# Fitting a nanobody to ribosomal protein uL11

The surface covered by this nanobody lay on large ribosomal subunit protein uL11 from Actinomycetes. It spanned helices, β-strands and loops, mixing charged side chains with nonpolar ones.

Target sequence: MSHIVPDGSPLVYDKRLAEKELGMPAKKKLSAVVRIQQEGGNANVAKIGQALGTYGVNIVGVMKEFNEASAIHHGLQVSADVSIFEDRSFELSVKSPATTSLLLQAAGVRKGSPRPHAEHAGAVTVSQLREIAKVKLPDLNVDSMEAAEKIVAGTARSMGIKVTG

Starting nanobody: QVQLQESGGGLVQAGGSLRVSCAASGRALFKYIVAWFRQAPGKEREFLAAMKYGDIPDYGDSVRGRFTISRDYAKNSVDLQLDGLRPEDTAVYYCAATRKYGNLGSPDHYDYWGQGTQVTVSS

Predicted structure:
Amino acid sequence: MSHIVPDGSPLVYDKRLAEKELGMPAKKKLSAVVRIQQEGGNANVAKIGQALGTYGVNIVGVMKEFNEASAIHHGLQVSADVSIFEDRSFELSVKSPATTSLLLQAAGVRKGSPRPHAEHAGAVTVSQLREIAKVKLPDLNVDSMEAAEKIVAGTARSMGIKVTG
Amino acid sequence: QVQLQESGGGLVQAGGSLRVSCAASGRALFKYIVAWFRQAPGKEREFLAAMKYGDIPDYGDSVRGRFTISRDYAKNSVDLQLDGLRPEDTAVYYCAATRKYGNLGSPDHYDYWGQGTQVTVSS
Repeated sequence: MSHIVPDGSPLVYDKRLAEKELGMPAKKKLSAVVRIQQEGGNANVAKIGQALGTYGVNIVGVMKEFNEASAIHHGLQVSADVSIFEDRSFELSVKSPATTSLLLQAAGVRKGSPRPHAEHAGAVTVSQLREIAKVKLPDLNVDSMEAAEKIVAGTARSMGIKVTG
Repeated sequence: QVQLQESGGGLVQAGGSLRVSCAASGRALFKYIVAWFRQAPGKEREFLAAMKYGDIPDYGDSVRGRFTISRDYAKNSVDLQLDGLRPEDTAVYYCAATRKYGNLGSPDHYDYWGQGTQVTVSS
């Protein structure tokens, strides 16, 4: 008895059967992908409508999902890809803010040092660095937290932001 | 092509605790939104919790305050701590994953599923 198994039955598994038995919808046909960029947690509905209005998607729905997914990034620009399907439904893929933006916010400064080796523009704690790395993990091409931390630390150094500890 | 495997289920007395774990092979789980669902016999799958990007948890109403979702980066796992267990918590517990943000409480939202682990709470 080969069967799809949420219930612990044998592992022989037909993806098509799983989709049918789990109530998964048939694949929707993609009509367009549109990138938007808005403030985290505070998307401007007029700008979203300007970008997406010709596709017939629920503009308020897009705004709500964007604001929920990006709420922790208040004050930062956040990009998202809006996949729009022929039935006018959408799916949202929200990206994390730029590493430099996260570091500037954490350090409480507006820009990095023009001479990072000679002067520091600000500082972040090791704890802040680690939290930034967690936010960046899904967007970075790394497979470990340690690798993500090294990338963020390198960016901080290149900007003249000191890591304290 | 992430593959999910749940573990940690078993028999526990009412009021007790269990920790179920969702481990992955093939891909790092931090690249996905990972959720826990459960299914009692004759019932539909019920959303319990999700670990969103940035390690931000979301909880279903029936388990808020009793269950805690967490991530273990070293084991590449997302765990659910089950506290204050009751006989009505008896179910198969399933791990699911997706890259898409959306309706996290809907089983249809998730692209990958584990095989489940049985949790049985005796009175």

Nothing here was measured: the structures were predicted, and every effect on binding was judged from a model's scoring of the interface. Numbering runs sequentially along each chain, not by an antibody scheme. The starting nanobody, the first working design, could not be placed reliably on the target.

## 1. G102F

G102F, in CDR3, gave a poorer predicted binder and was dropped. Phenylalanine adds bulk and restricts the backbone, but neither version had a dependable pose from which to read a cause.

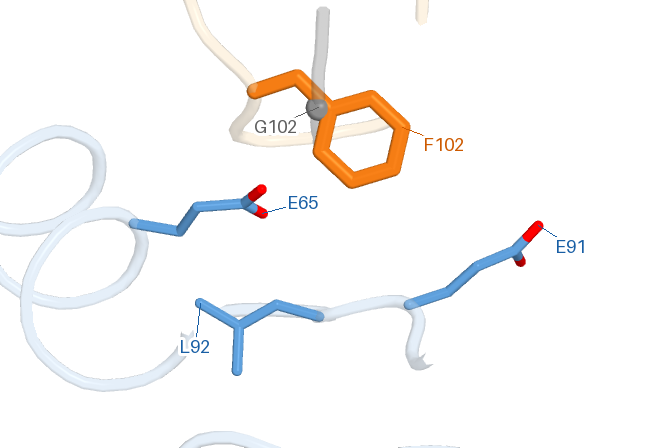
G102F near target E65, E91 and L92, with the old side chain gray, the new one orange and target residues blue. The close-ups each come from a single predicted structure, whose polar contacts are dashed; some don't hold up in repeat predictions, and the text doesn't count them.

## 2. K31L and G54N

The mutant combining K31L in CDR1 with G54N in CDR2 was inferior by the score. It gave up a positive charge and a flexible glycine. Its placement remained uncertain, leaving the result unexplained.

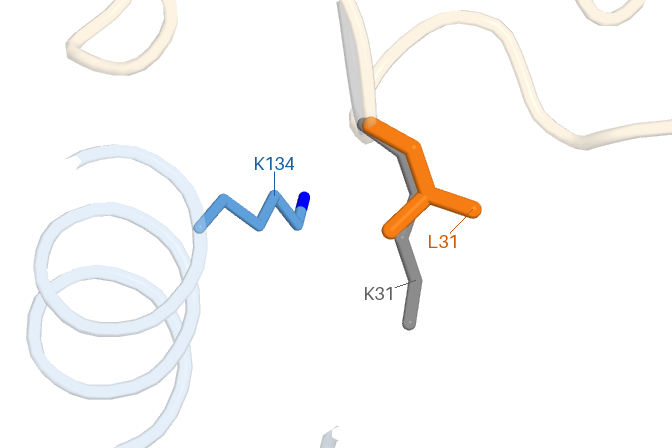
K31L near target K134, with the old binder laid onto the new pose.

## 3. D55E

With D55E in CDR2, the modelled interaction got weaker. Glutamate kept the charge and added a methylene, but no trustworthy contacts showed why that mattered. The starting sequence remained the working design.

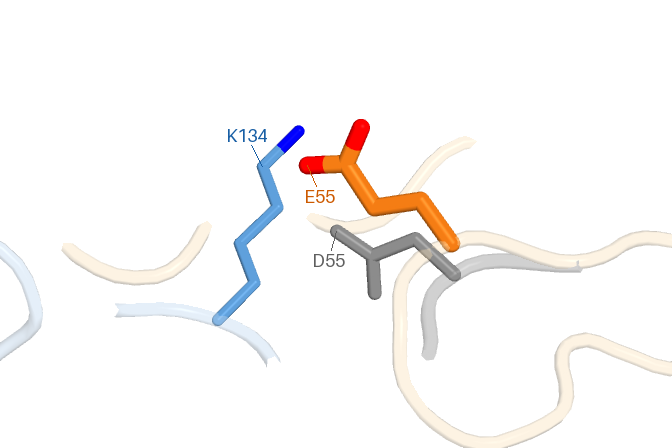
D55E near target K134, with the old binder superimposed on the new pose.

## 4. H109R

H109R, in CDR3, produced a far better predicted binder and was carried forward. The nanobody now took a defined position, with R109 forming a salt bridge to E65 on a target helix. Arginine is longer than histidine and more reliably charged, which may have helped it reach an acidic partner and settle the pose.

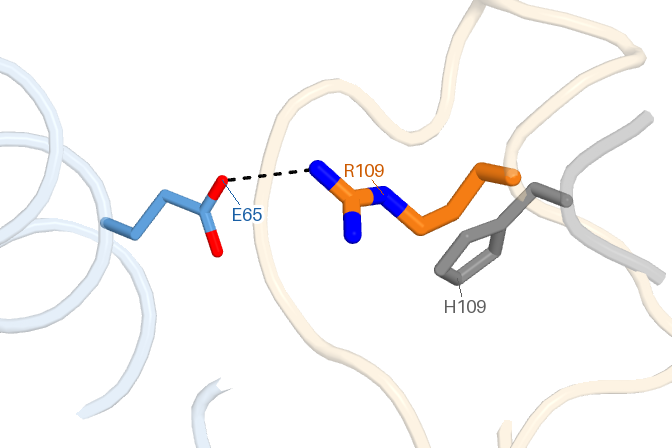
H109R beside target E65.

## 5. D55N and I56L

Together, the CDR2 mutations D55N and I56L made the modelled interaction much weaker. In the working design, D55 paired with target K134, while I56 rested against target I72. The mutant neutralized the first residue, changed the branching of the second and lost its defined pose. This pair alone could not separate the two effects.

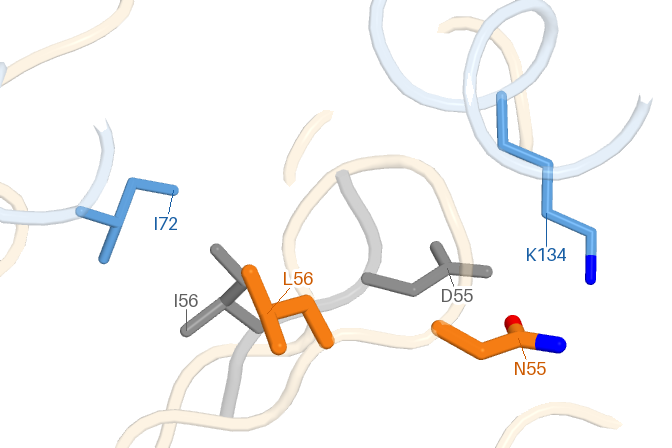
D55N and I56L with target I72 and K134.

## 6. Y101K and D108R

The CDR3 mutant carrying Y101K and D108R was far inferior by the score. Binder Y101 had lain against target E68 and A69, whereas D108 had no consistent partner. Afterwards the nanobody could not be placed reliably. Losing the aromatic ring was a plausible cause, as was the sharp rise in the loop's positive charge.

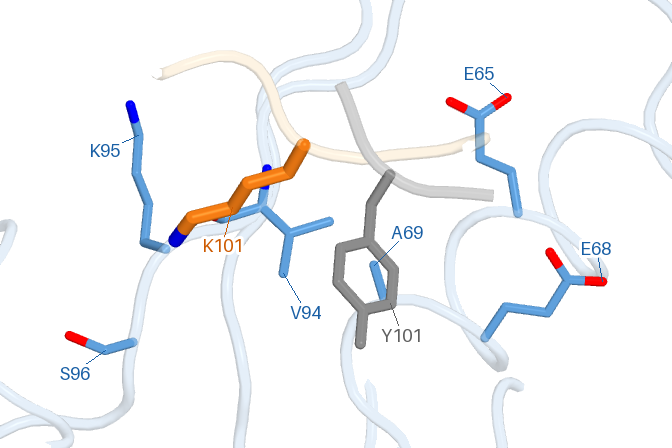
Y101K among target E65, E68, A69 and V94.

## 7. R109I and Y112I

R109I with Y112I, both in CDR3, gave a much poorer predicted binder. Isoleucine could not reproduce the salt bridge from R109 to target E65, and the pose became uncertain. Binder Y112 had made no lasting target contact, although it might have supported the loop's shape.

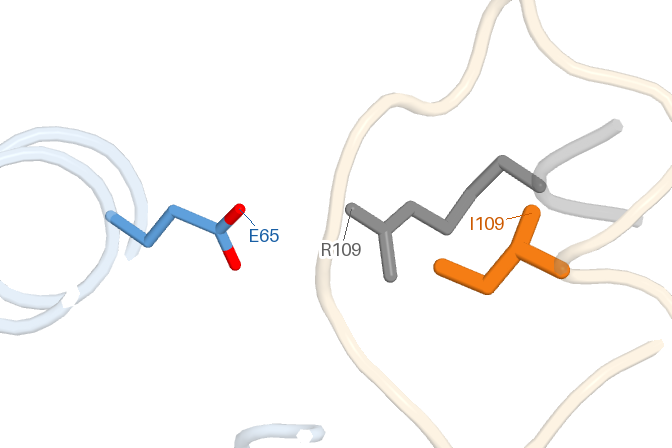
R109I beside target E65.

## 8. Y101I and D111E

The modelled interaction weakened with Y101I and D111E in CDR3. The pose shifted, and where tyrosine had touched target E68 and A69, isoleucine met A69, L92 and V94. Binder residue 111 had no steady partner in either form. The nonpolar neighbours suited isoleucine chemically, but it may have been an incomplete substitute for a broad, flat ring.

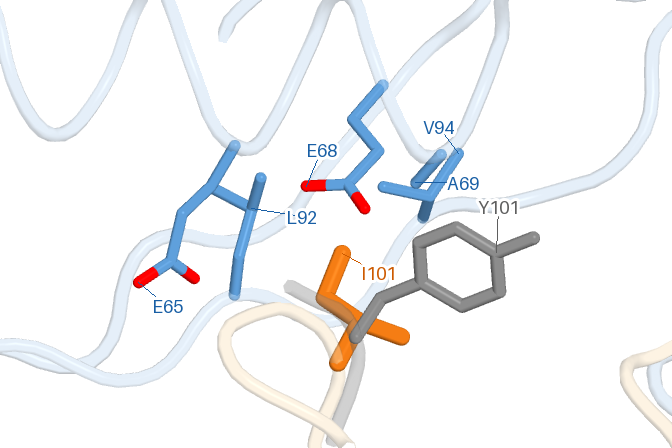
Y101I with target E68, A69, L92 and V94.

## 9. D55N

D55N alone was far inferior by the score. The salt bridge to target K134 disappeared along with the defined pose. Because asparagine is nearly the same size as aspartate, the comparison pointed to the negative charge as the important feature. This mutation could also have accounted for the decline of mutant 5 without any contribution from I56L.

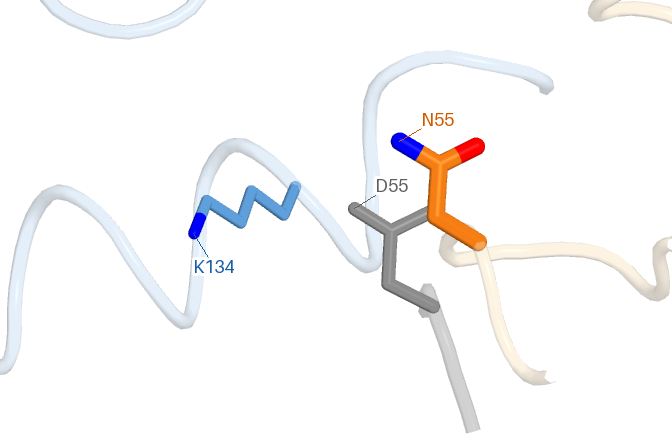
D55N beside target K134.

## 10. G54A

G54A, in CDR2, strengthened the modelled interaction and joined H109R in the working design. Glycine had only grazed target K134 and V135, whereas alanine sat against V135. Its methyl group probably filled a small nonpolar space and may also have steadied the loop.

The pose moved as well. Binder Y101 now lay against target A69 and V94, and R109 no longer had a steady partner.

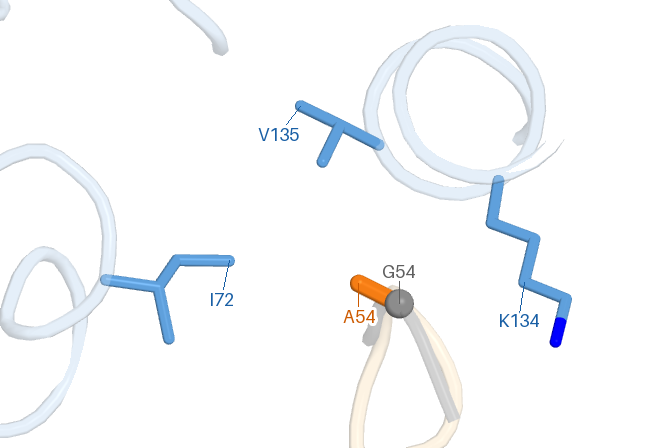
G54A with target I72, K134 and V135.

## 11. Y53R and Y101E

Combining Y53R in CDR2 with Y101E in CDR3 yielded a far poorer predicted binder. Y53 had rested on target P138. In a shifted pose, R53 instead formed a salt bridge with target D139 and a hydrogen bond to the V94 backbone. E101 still touched target A69 and V94 and added a backbone hydrogen bond with L92, but the binder's framework residue Y73 lost target M145.

The new polar bonds apparently did not repay the loss of two rings and the cost of putting a carboxylate against nonpolar side chains.

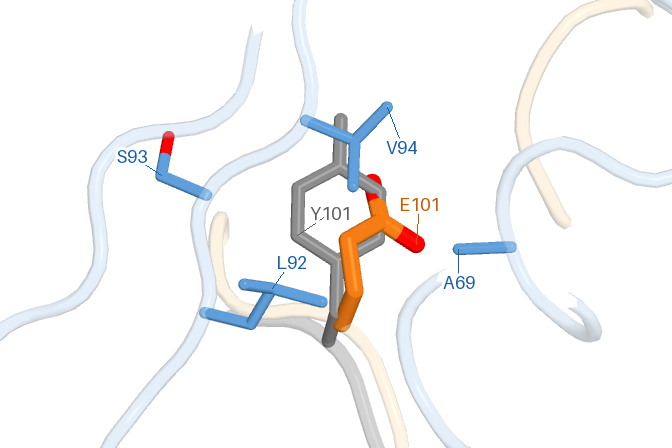
Y101E with target A69, L92, S93 and V94.

## 12. F30S and K100N

F30S in CDR1 with K100N in CDR3 was inferior by the score. F30 had covered target L137, D143 and S144, of which the small serine reached only L137. K100 had lain along target E91 and paired with its charge, whereas asparagine offered just a hydrogen bond. As the pose shifted, binder Y73 moved from target L137 to K134. Either the reduced packing or the missing salt bridge could have been responsible.

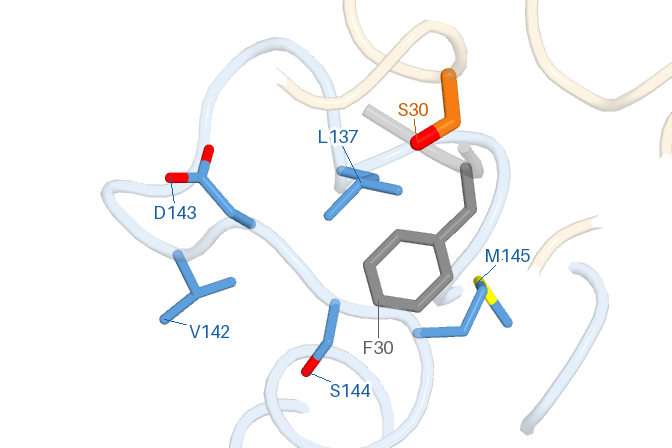
F30S near target L137, D143 and S144.

## 13. Y53F and D55Y

The modelled interaction became far weaker with Y53F and D55Y in CDR2. The original residues had engaged target P138 and K134, respectively, but the mutant had no reliable placement. Given the D55N result, removing the charge at position 55 was the likelier cause, though the loss of the Y53 hydroxyl was not tested separately.

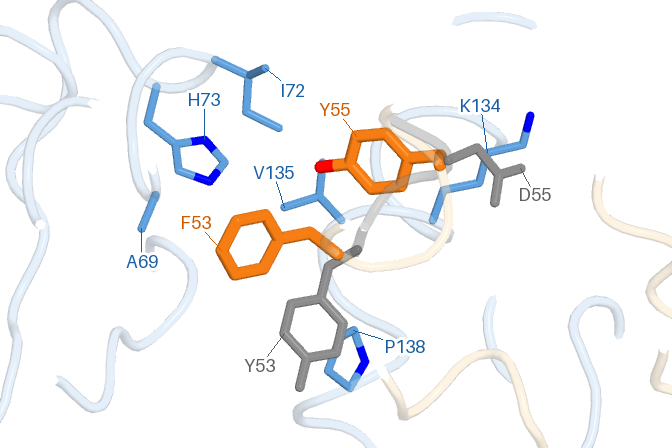
Y53F and D55Y near target I72, K134, V135 and P138, with the mutant laid onto the earlier design's pose.

## 14. F30Y and G102L

F30Y in CDR1 and G102L in CDR3 made a much poorer predicted binder. Y30 kept target L137 but traded packing against D143 and S144 for a hydrogen bond to the V142 backbone. G102 had merely brushed target E65, while leucine pressed against K64, E65 and E68.

In the altered pose, binder Y101 gained contact with target E65, but Y53 left target P138 and K31 lost its bond to the target's L140 backbone. Both bulky replacements tried at position 102 came with a decline, suggesting that this charged helix face had little use for a large hydrophobic group.

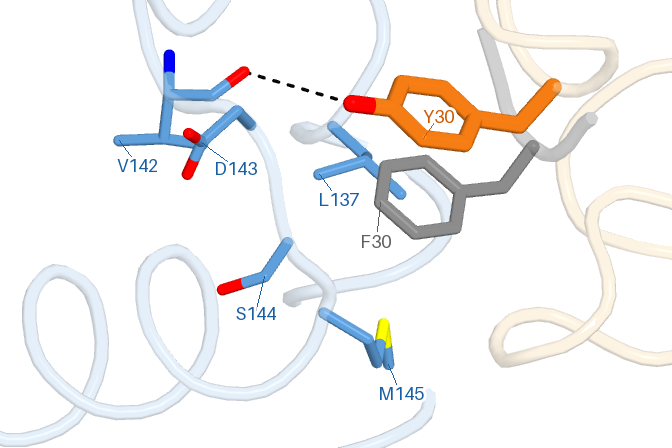
F30Y near target L137, V142, D143 and S144.

## 15. K31R and R109S

K31R in CDR1 with R109S in CDR3 was inferior by the score and was not kept. K31 had donated hydrogen bonds to the target backbone at L137 and L140, and arginine reached P138, L140 and V142 instead. The pose shifted, and binder F30 lost target S144. Position 109 had no steady contact before or after, so the contacts did not clearly explain the decline. Its charge may have mattered at longer range.

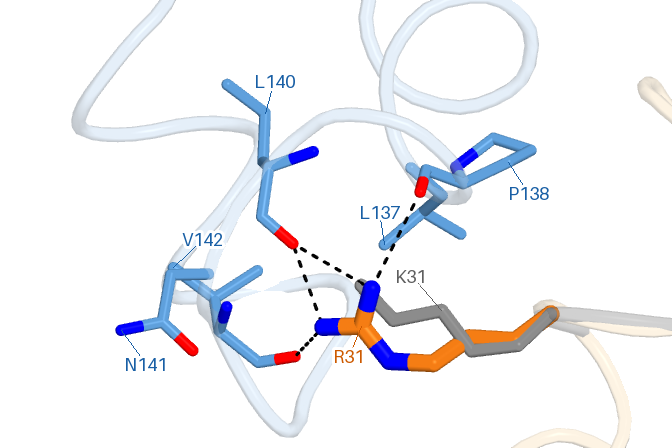
K31R near target L137, P138, L140 and V142, with the old binder laid onto the new pose.

## 16. K31R and T98R

K31R paired with T98R in CDR3 was superior by the score, and both mutations entered the working design. R31 again bonded to the target backbone at P138, L140 and V142. Where T98 had lacked a consistent partner, R98 formed a salt bridge with E91 on a target strand.

Nearby, binder K100 gained a hydrogen bond to target S83, and Y101 paired its backbone with that of target L92. The gain came even though binder F30 lost target S144 and R109 approached the like-charged target K28. The contrast with mutant 15 suggested that arginines in CDR3 were useful, but the effect of K31R itself was never isolated.

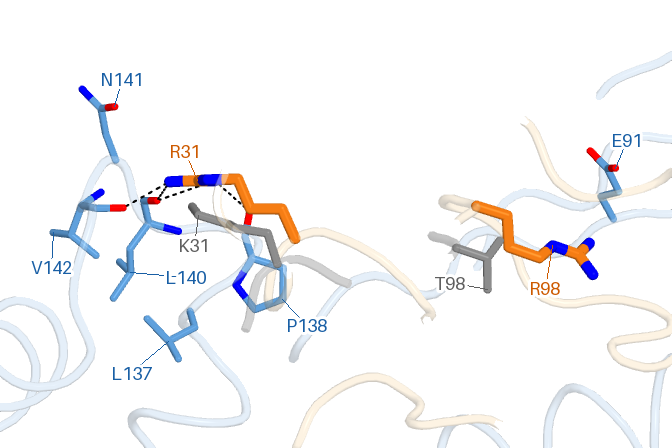
K31R and T98R with target E91, P138, L140 and V142.

## The final design and what this target favors

Mutant 16 was the best design overall, carrying K31R, G54A, T98R and H109R. It was a far better predicted binder than the start, with an interface modelled at moderate confidence.

Final sequence: QVQLQESGGGLVQAGGSLRVSCAASGRALFRYIVAWFRQAPGKEREFLAAMKYADIPDYGDSVRGRFTISRDYAKNSVDLQLDGLRPEDTAVYYCAARRKYGNLGSPDRYDYWGQGTQVTVSS

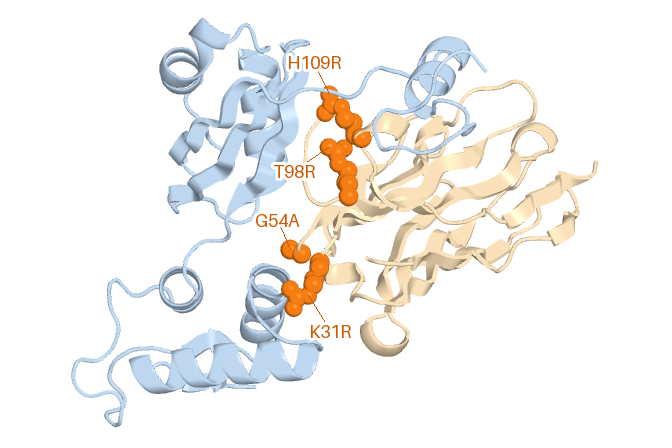
The final complex, with the target pale blue, the binder pale orange and side chains that differ from the start as orange spheres.

In CDR2, the predictions favor aspartate at 55 facing target K134 and a small nonpolar alanine at 54 against target V135. In CDR3, they favor arginine at 109, which first paired with target E65 and finally met E91 and the F90 backbone. Single mutations supported each of these choices.

Other preferences rested on paired mutations and contacts, so they are less certain. The predictions favor positive side chains at binder positions 98 and 100 around target E91, and a long hydrogen-bond donor at 31 for the target backbone from P138 to V142. They also favor keeping the nonpolar packing: F30 on target L137, Y53 on P138, I56 on I72, framework Y73 on L137 and M145, and Y101 on A69, L92 and V94.

The predictions argue against neutralizing binder D55, removing R109, replacing the interface rings with small or charged residues, or putting a bulky hydrophobic group at 102. New polar contacts did not ensure a better predicted binder when existing packing was lost along the way.